# Designing an antibody Fv against a cysteine-rich CPCC domain-containing protein

The target, a bacterial cysteine-rich CPCC domain-containing protein: MHHRKQAAGMTSDPQDSPLPCPCCDRKTLGERGGYEICAVCGWEDDGQDDDNADEVLGGPNGALSLTQARVNYRQFGASARERVTRVRPPRPDEL

The starting Fv, with heavy (H:) and light (L:) chains each numbered sequentially: VH: QVQLVQSGAEVKKPGASVKVSCKASGYNIEDYAINWMRQAPGQGLEWMGWIKAVFDDIKYADKFQGRVTFTLDTSISTAYMELSRLRSDDTAVYYCARQNHKYASLDYWGQGTLVTVSS VL: DVVMTQSPLSLPVTLGQPASISCRSSQSLVDSRGDNVLHWYLQKPGQSPQLLIYKASDRFSGVPDRFSGSGSGTDFTLKISRVEAEDVGVYYCMQSRRLPFTFGQGTKLEIK

Modelled complex:
Amino acid sequence: MHHRKQAAGMTSDPQDSPLPCPCCDRKTLGERGGYEICAVCGWEDDGQDDDNADEVLGGPNGALSLTQARVNYRQFGASARERVTRVRPPRPDEL
Amino acid sequence: QVQLVQSGAEVKKPGASVKVSCKASGYNIEDYAINWMRQAPGQGLEWMGWIKAVFDDIKYADKFQGRVTFTLDTSISTAYMELSRLRSDDTAVYYCARQNHKYASLDYWGQGTLVTVSS
Amino acid sequence: DVVMTQSPLSLPVTLGQPASISCRSSQSLVDSRGDNVLHWYLQKPGQSPQLLIYKASDRFSGVPDRFSGSGSGTDFTLKISRVEAEDVGVYYCMQSRRLPFTFGQGTKLEIK
Repeated sequence: MHHRKQAAGMTSDPQDSPLPCPCCDRKTLGERGGYEICAVCGWEDDGQDDDNADEVLGGPNGALSLTQARVNYRQFGASARERVTRVRPPRPDEL
Repeated sequence: QVQLVQSGAEVKKPGASVKVSCKASGYNIEDYAINWMRQAPGQGLEWMGWIKAVFDDIKYADKFQGRVTFTLDTSISTAYMELSRLRSDDTAVYYCARQNHKYASLDYWGQGTLVTVSS
Repeated sequence: DVVMTQSPLSLPVTLGQPASISCRSSQSLVDSRGDNVLHWYLQKPGQSPQLLIYKASDRFSGVPDRFSGSGSGTDFTLKISRVEAEDVGVYYCMQSRRLPFTFGQGTKLEIK
């Protein structure tokens, strides 16, 4: 599995395998729960996953639950409408 | 050799503004959020918010919303915090810190910038 | 906001003896993966804070193994097995489970 974004000449982390974003399931996150923004869908990883996906935590994703973000991604290609022009398609090694 | 170096101490009058710089070296400032905290004399730490280059993602703690502005100049690897309409209770040491991807722990801190607000 | 409460606020300790600092949160800090999103910092006299422990129990790079963190949910503990002179300062817990990030009031450790 390819490293996600990496400085030249450097391995990413000791595991070196990107983790799936809980919103879009693309392997874009170096760690979970660190508020890293998924480049493919725009979800800001606050540590939510399936067991609390319906909660609105009120953090960097605002009024958006993970459940709603997943629906949004399927409908228009981003976790939120305002992020559509900023996201990118997944790379082959992120699938 | 991650290092964050802040601008020097400032003395301001009530009603003025202050702009503190935080220059990052040893990593790419675009890859990590910069968080801002303050610590009033003899008091604990208070989170003010963060700025990320990605998506121009900025978050302000509600207490500072409307008075604080975070900016980045990635060409010189420098973050800025500007606090306006200063009051005497804004006297504090202001810190920048890098947000680690591991659960948003704050792994490297600047040396702090004392801002004194007095008439 | 998540309120973080430390005890004791002042901790005089004899060199070579153990020390223990408690941190309690007003809400659970457990995320959906079971990790506790709680960190410990030391601010030595005249210095900025430095990261000691992240994720409740993981030592940051370069931190001596006499420092250990434990706890879950709302109750967390930082332990120093044998206090050394360089351990003097104010210890803070911080949560990053929810915004805003919040700190405990601090525990001042002094050599008596």

Every structure and every effect on binding described here was computed, not measured.

## The heavy-chain loops

The first design changed H:Ala104 to Ser, and this variant was predicted to lose affinity. The alanine, in CDR-H3, had rested against target Tyr35, whereas with serine the complex could not be modelled reliably. A hydroxyl group is costly to bury without a hydrogen-bond partner, so a plain methyl probably suited the aromatic ring better. The starting Fv remained the working design.

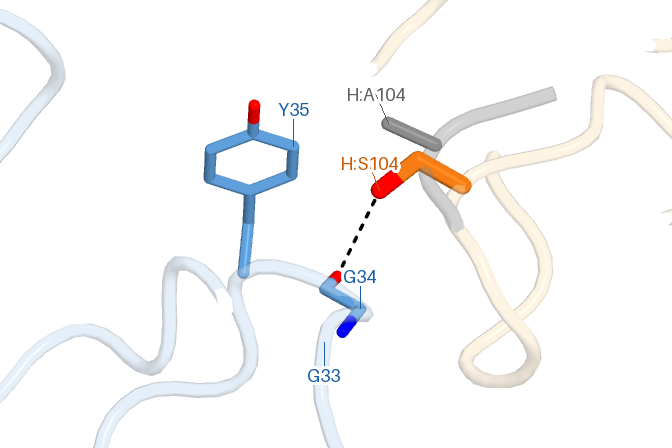
H:Ala104 to Ser beside Gly33, Gly34 and Tyr35, with the old side chain gray, the new one orange and these target residues blue. Throughout, dashed lines are the polar contacts of just the one model drawn; only those that persist from model to model count as bonds in the text.

Changing H:Lys59 to Thr seemed to diminish predicted affinity sharply. This CDR-H2 lysine had only grazed target Gly58 and Gly59, yet the threonine variant had no dependable binding mode. Such light contacts did not explain so large a loss. The lysine was kept.

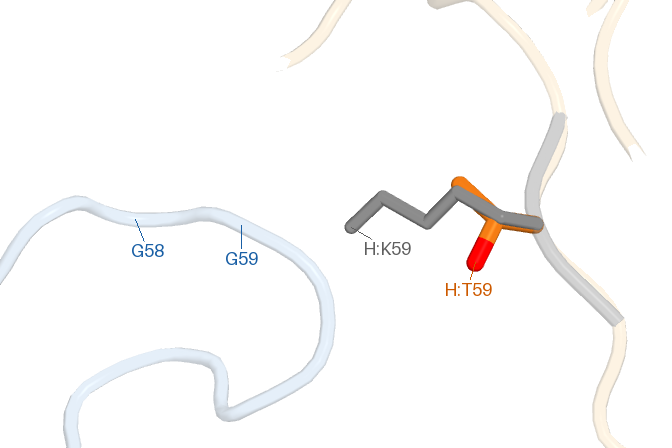
H:Lys59 to Thr near target Gly58 and Gly59, with the variant laid onto the earlier design's pose.

When the change H:Asp57 to Lys was put into CDR-H2, computed affinity for the target fell steeply. The aspartate had lain against target Ile37 and close to the like charge of Glu44. Reversing its charge might look helpful on that basis, but the lysine variant could not be placed on the target with confidence. One nearby charge was evidently a poor guide to the whole environment, and the aspartate stayed.

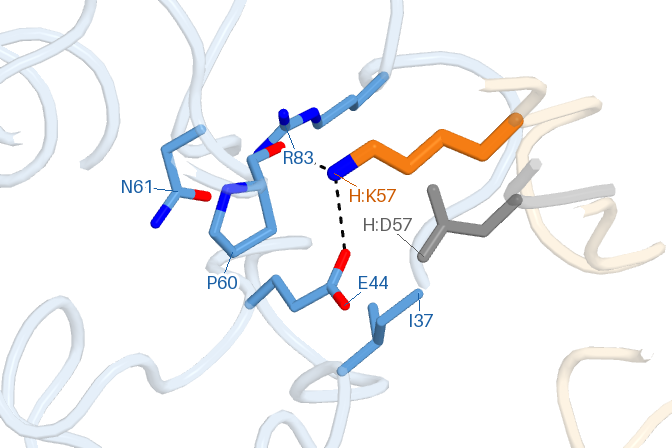
H:Asp57 to Lys among target Ile37, Glu44, Pro60, Asn61 and Arg83.

The H:Phe55 to Met variant gained predicted affinity. Both side chains reached from CDR-H2 to the same target patch, formed by Ile37, Gly42, Arg83, Arg86 and Val87. Elsewhere, H:Asp57 gained a salt bridge to target Arg83 and H:His101 met Glu36, while H:Trp50 lost its packing against Pro60 and L:Ser32 its packing against Asp49. A flexible methionine may have let neighbouring residues settle differently than a rigid ring did in this setting. The variant became the working design.

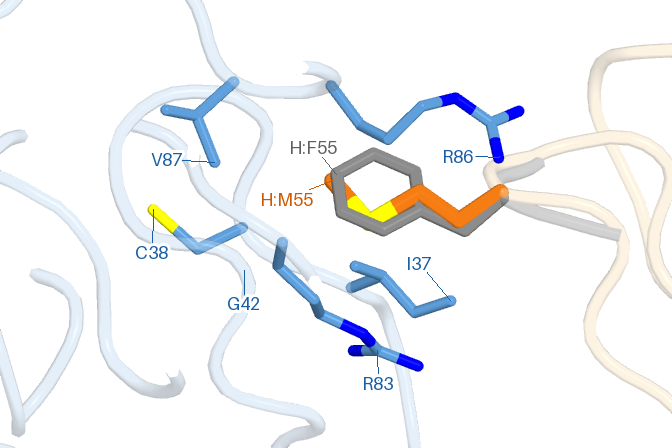
H:Phe55 to Met among target Ile37, Gly42, Arg83, Arg86 and Val87.

Changing H:His101 to Lys appeared to enhance modelled affinity. This CDR-H3 position lay against target Glu36 before and after, but the binder shifted on the target and L:Ser32 regained its packing against Asp49. Lysine carries a full positive charge at neutral pH, whereas histidine is mostly uncharged. It plausibly complemented the acidic neighbour better, although no salt bridge appeared. The change was carried forward.

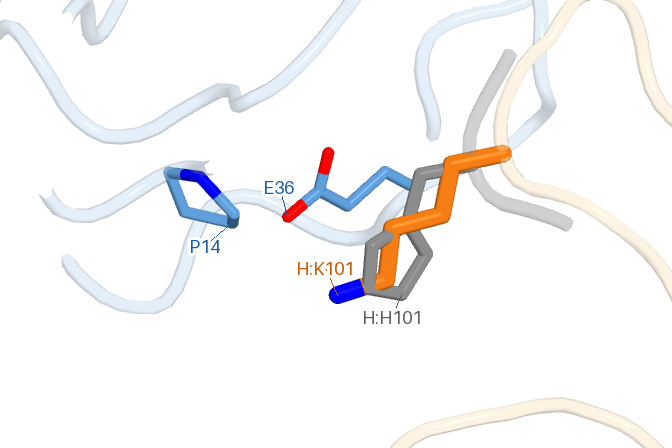
H:His101 to Lys with target Pro14 and Glu36.

When the next design changed H:Met55 to Phe, restoring the original residue, predicted affinity held about level. The pose shifted and a contact that methionine now made with target Ala39 was lost. Phenylalanine still covered Ile37, Gly42, Arg83, Arg86 and Val87, and its backbone kept a hydrogen bond to Arg86. With H:Lys101 present, the two hydrophobic residues served about equally, which suggested that methionine's earlier advantage depended on context. The working design retained methionine.

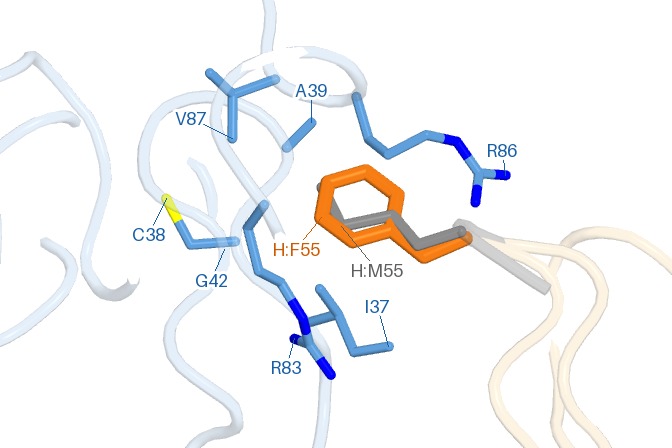
H:Met55 to Phe among target Ile37, Ala39, Gly42, Arg83, Arg86 and Val87.

## The light-chain loops

The L:Arg33 to Tyr variant was computed to gain affinity. The arginine, in CDR-L1, had pressed against target Arg32, bringing two positive charges together. Tyrosine instead formed hydrogen bonds to Arg32 and Asp49 and lay against both, as well as Gly47. The binder shifted, and neighbouring L:Ser32 added a backbone-to-backbone hydrogen bond with target Gly47, packing against Gln48 and a hydrogen bond to Asp51. Relief of repulsion and the new contacts probably both contributed. Tyrosine joined the working design.

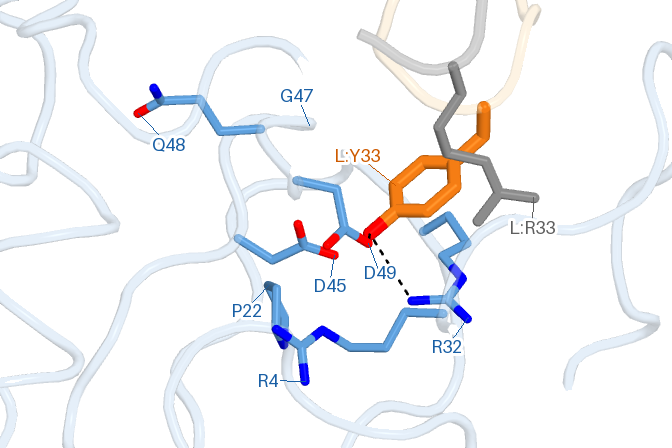
L:Arg33 to Tyr near target Arg32, Gly47, Gln48 and Asp49.

Changing L:Arg98 to His seemed to weaken predicted binding greatly. The CDR-L3 arginine had brushed target Tyr35, Glu55 and Leu57, and the shorter histidine reached only Tyr35. H:Lys59 lost contact with target Pro60, L:Tyr33 exchanged Gly47 for Arg4, and H:Ala104 gained Gly34. A long, positive side chain near Glu55 may have mattered, though these modest differences did not fully explain the size of the loss. Arginine was retained.

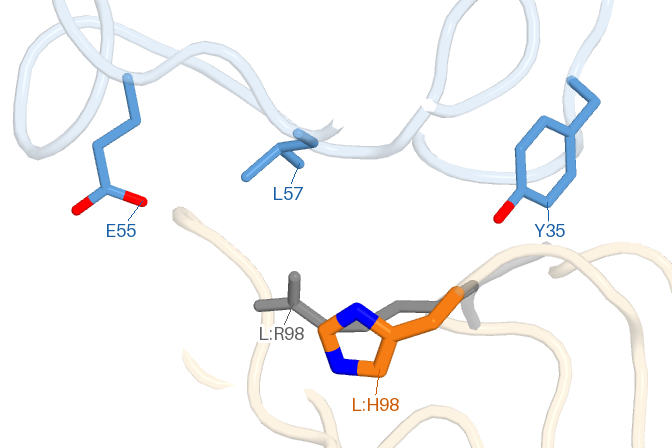
L:Arg98 to His with target Tyr35, Glu55 and Leu57.

With the change L:Leu99 to Asn, expected affinity for the target fell far below that of the working design. Leucine had extended from CDR-L3 onto target Gly59 and Pro60, and no trustworthy complex emerged with asparagine. The two side chains branch similarly, but a polar amide was presumably a poor substitute for hydrocarbon against a proline ring. The change was dropped.

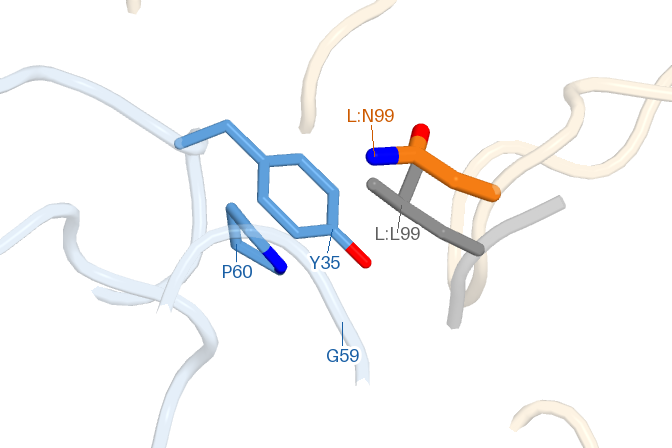
L:Leu99 to Asn beside target Tyr35, Gly59 and Pro60.

## Around the target's charged side chains

The H:Tyr103 to Gly variant gained affinity in the prediction. Despite its size, this CDR-H3 tyrosine had only skimmed target Arg32, Gly33 and Gly34, and glycine stayed in light contact with the latter two. The adjacent H:Lys102 acquired a salt bridge to target Glu31. Removing a little-used ring, or freeing the backbone, may have allowed that lysine to approach its partner. Glycine was adopted into the working design.

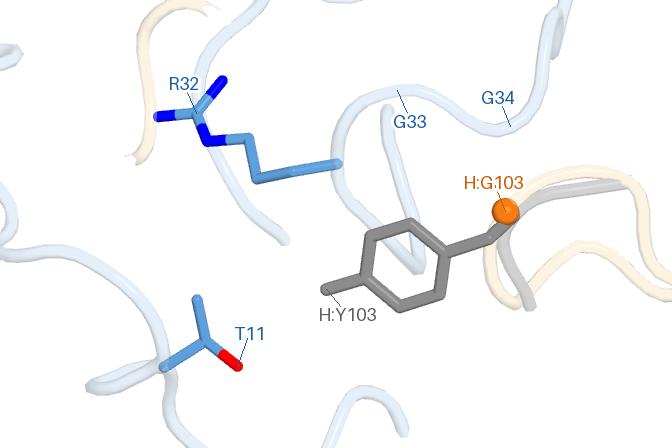
H:Tyr103 to Gly near target Arg32, Gly33 and Gly34.

Changing H:Asp57 to Gln appeared to cut computed affinity severely. In the working design, the aspartate still touched target Ile37 and sat near Glu44, but it also formed the salt bridge to Arg83. The glutamine variant yielded no reliable bound structure. Since neutral and positive replacements had both fared badly, the negative charge was probably worth more near Arg83 than it cost near Glu44. Aspartate again stayed.

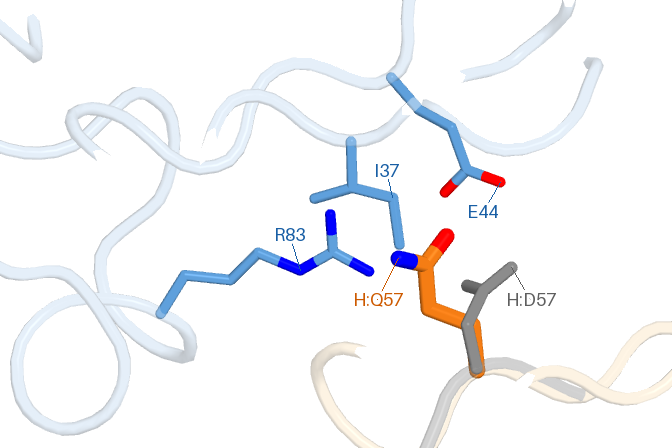
H:Asp57 to Gln with target Ile37, Glu44 and Arg83, the variant laid onto the earlier design's pose.

When L:Arg97 to Leu was introduced into CDR-L3, predicted affinity dropped sharply. The hydrogen bond from this position's backbone to target Tyr35 survived, but leucine could not replace the one from the arginine side chain to the backbone of Asp46. L:Asp31 and L:Tyr33 both lost contact with target Gly47, and H:Lys101 with Glu31, although L:Lys55 gained a salt bridge to Glu31. The arginine may therefore have helped hold the target loop against the light chain, and it was kept.

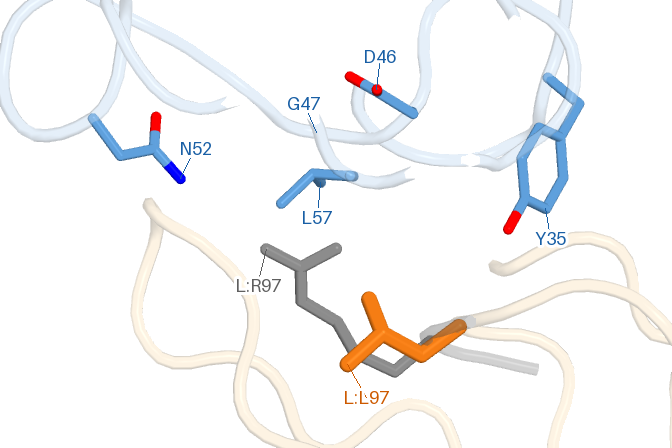
L:Arg97 to Leu among target Tyr35, Asp46, Gly47, Asn52 and Leu57.

The H:Lys102 to Arg variant kept roughly the same modelled affinity. At this CDR-H3 position, either residue lay against target Glu31 and formed a salt bridge with it. A positive charge on a long side chain seemed to matter more than the shape of the charged group. Lysine remained in the working design.

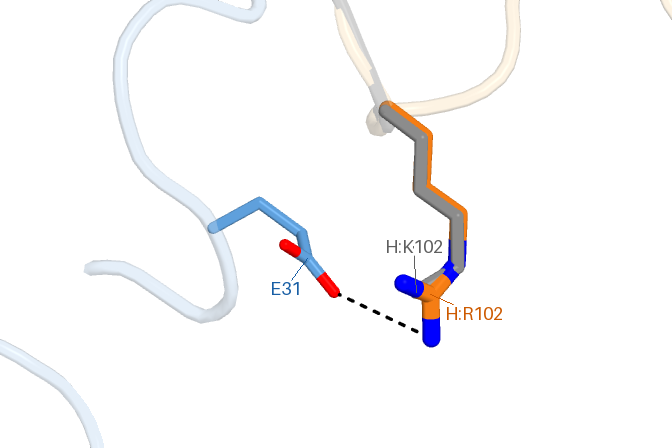
H:Lys102 to Arg beside target Glu31.

## The light chain along the target's acidic loop

Changing L:Gly34 to Ile seemed to diminish predicted affinity greatly. This CDR-L1 glycine had made no steady contact with the target, whereas isoleucine met its Gly33 and Gly47, and the binder moved. H:Gly103 and L:Lys55 gained polar interactions with target Glu31, and the L:Arg98 backbone bonded to Tyr35. However, H:Trp50 left Pro60, H:Lys101 left Glu31, and the salt bridge of H:Lys102 broke. The added bulk probably displaced a better arrangement, so glycine was retained.

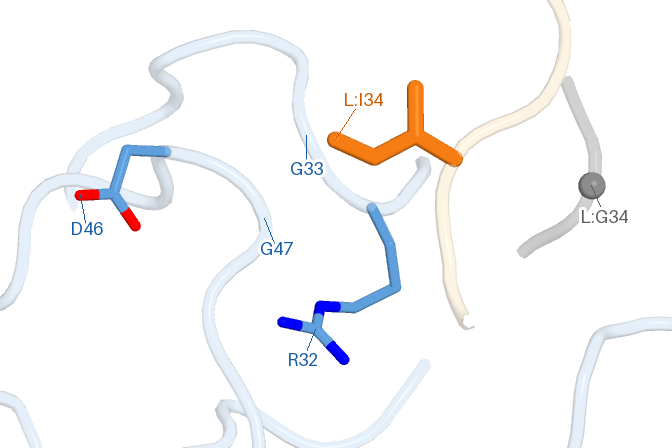
L:Gly34 to Ile near target Arg32, Gly33, Asp46 and Gly47, with the old binder laid onto the new pose.

When the change L:Tyr33 to Asp was made, computed affinity for the target fell. Aspartate formed a salt bridge with target Arg32, but it gave up the tyrosine's hydrogen bond to Asp49 and its packing against Gly47 and Asp49. It also placed a negative charge beside Asp49. New contacts from H:Gln99 and H:Ala104 to target Gly34 did not make up the difference. Arginine and aspartate had each met a like charge here, which suggested why neutral tyrosine fared best. The working design was unchanged.

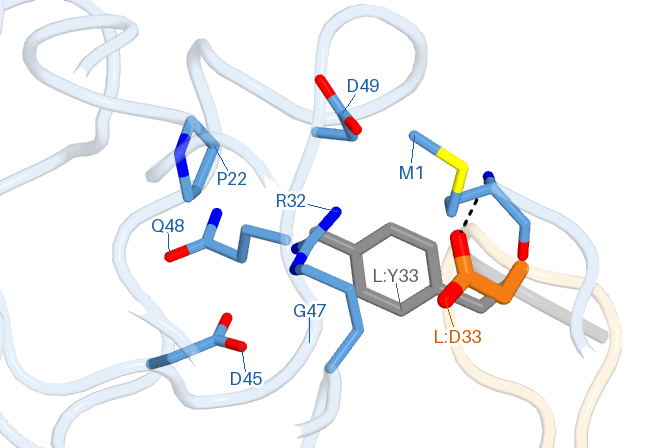
L:Tyr33 to Asp among target Arg32, Gly47, Gln48 and Asp49.

The L:Arg97 to Phe variant was predicted to lose affinity. Like leucine, phenylalanine preserved the backbone hydrogen bond to target Tyr35 but had no side-chain donor for the backbone of Asp46. The penalty was smaller than with leucine, yet both results pointed to a role for the polar tip of arginine. The change was not kept.

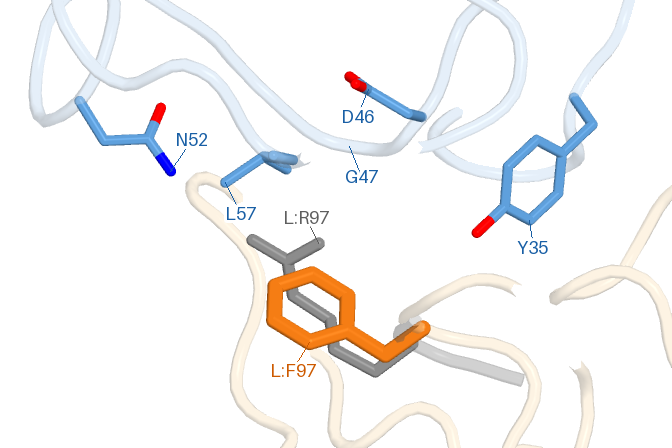
L:Arg97 to Phe among target Tyr35, Asp46, Gly47, Asn52 and Leu57.

## The interface as a whole

The best design combined H:Phe55 to Met, H:His101 to Lys, H:Tyr103 to Gly and L:Arg33 to Tyr. It was predicted to bind far better than the starting Fv, and its interface was modelled with confidence.

Its sequence was: VH: QVQLVQSGAEVKKPGASVKVSCKASGYNIEDYAINWMRQAPGQGLEWMGWIKAVMDDIKYADKFQGRVTFTLDTSISTAYMELSRLRSDDTAVYYCARQNKKGASLDYWGQGTLVTVSS VL: DVVMTQSPLSLPVTLGQPASISCRSSQSLVDSYGDNVLHWYLQKPGQSPQLLIYKASDRFSGVPDRFSGSGSGTDFTLKISRVEAEDVGVYYCMQSRRLPFTFGQGTKLEIK

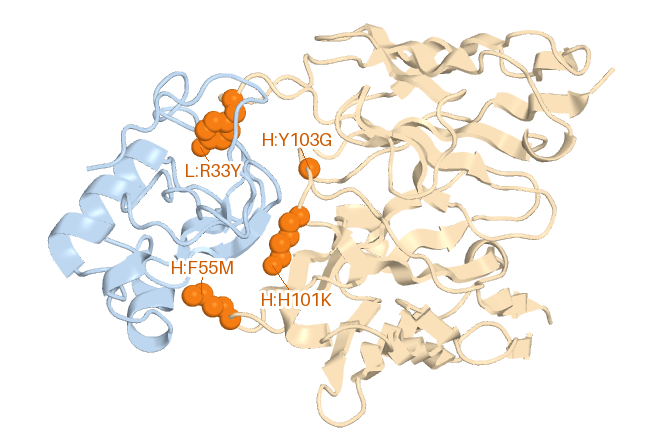
The whole final complex, with the target pale blue, the binder pale orange and the side chains that differ from the start shown as orange spheres.

The predictions favored nonpolar packing around target Tyr35, Ile37 and Pro60. This meant a small alanine at H:104, leucine at L:99, and either methionine or phenylalanine at H:55. H:Trp50, H:Val54 and L:Phe101 also lined these surfaces, although they were never varied.

Around that packing, the predictions favored complementary charges: aspartate at H:57 facing target Arg83, lysine at H:101 near Glu36, and lysine or arginine at H:102 facing Glu31. H:Lys52 and H:Asp56 supplied further, untested salt bridges to Glu44 and Arg86. The target loop from Asp46 to Asn52 was best served by hydrogen bonds from L:Ser32, L:Tyr33 and L:Arg97. Glycine was preferred to the larger residues tried at H:103 and L:34.

The changes to avoid, by these predictions, were polar groups at H:104 or L:99, either charge at L:33, hydrophobic replacements at L:97, bulk at L:34 and loss of the acid at H:57. The long, basic side chains of H:Lys59 and L:Arg98 were also worth keeping, even though their contacts with the target looked slight.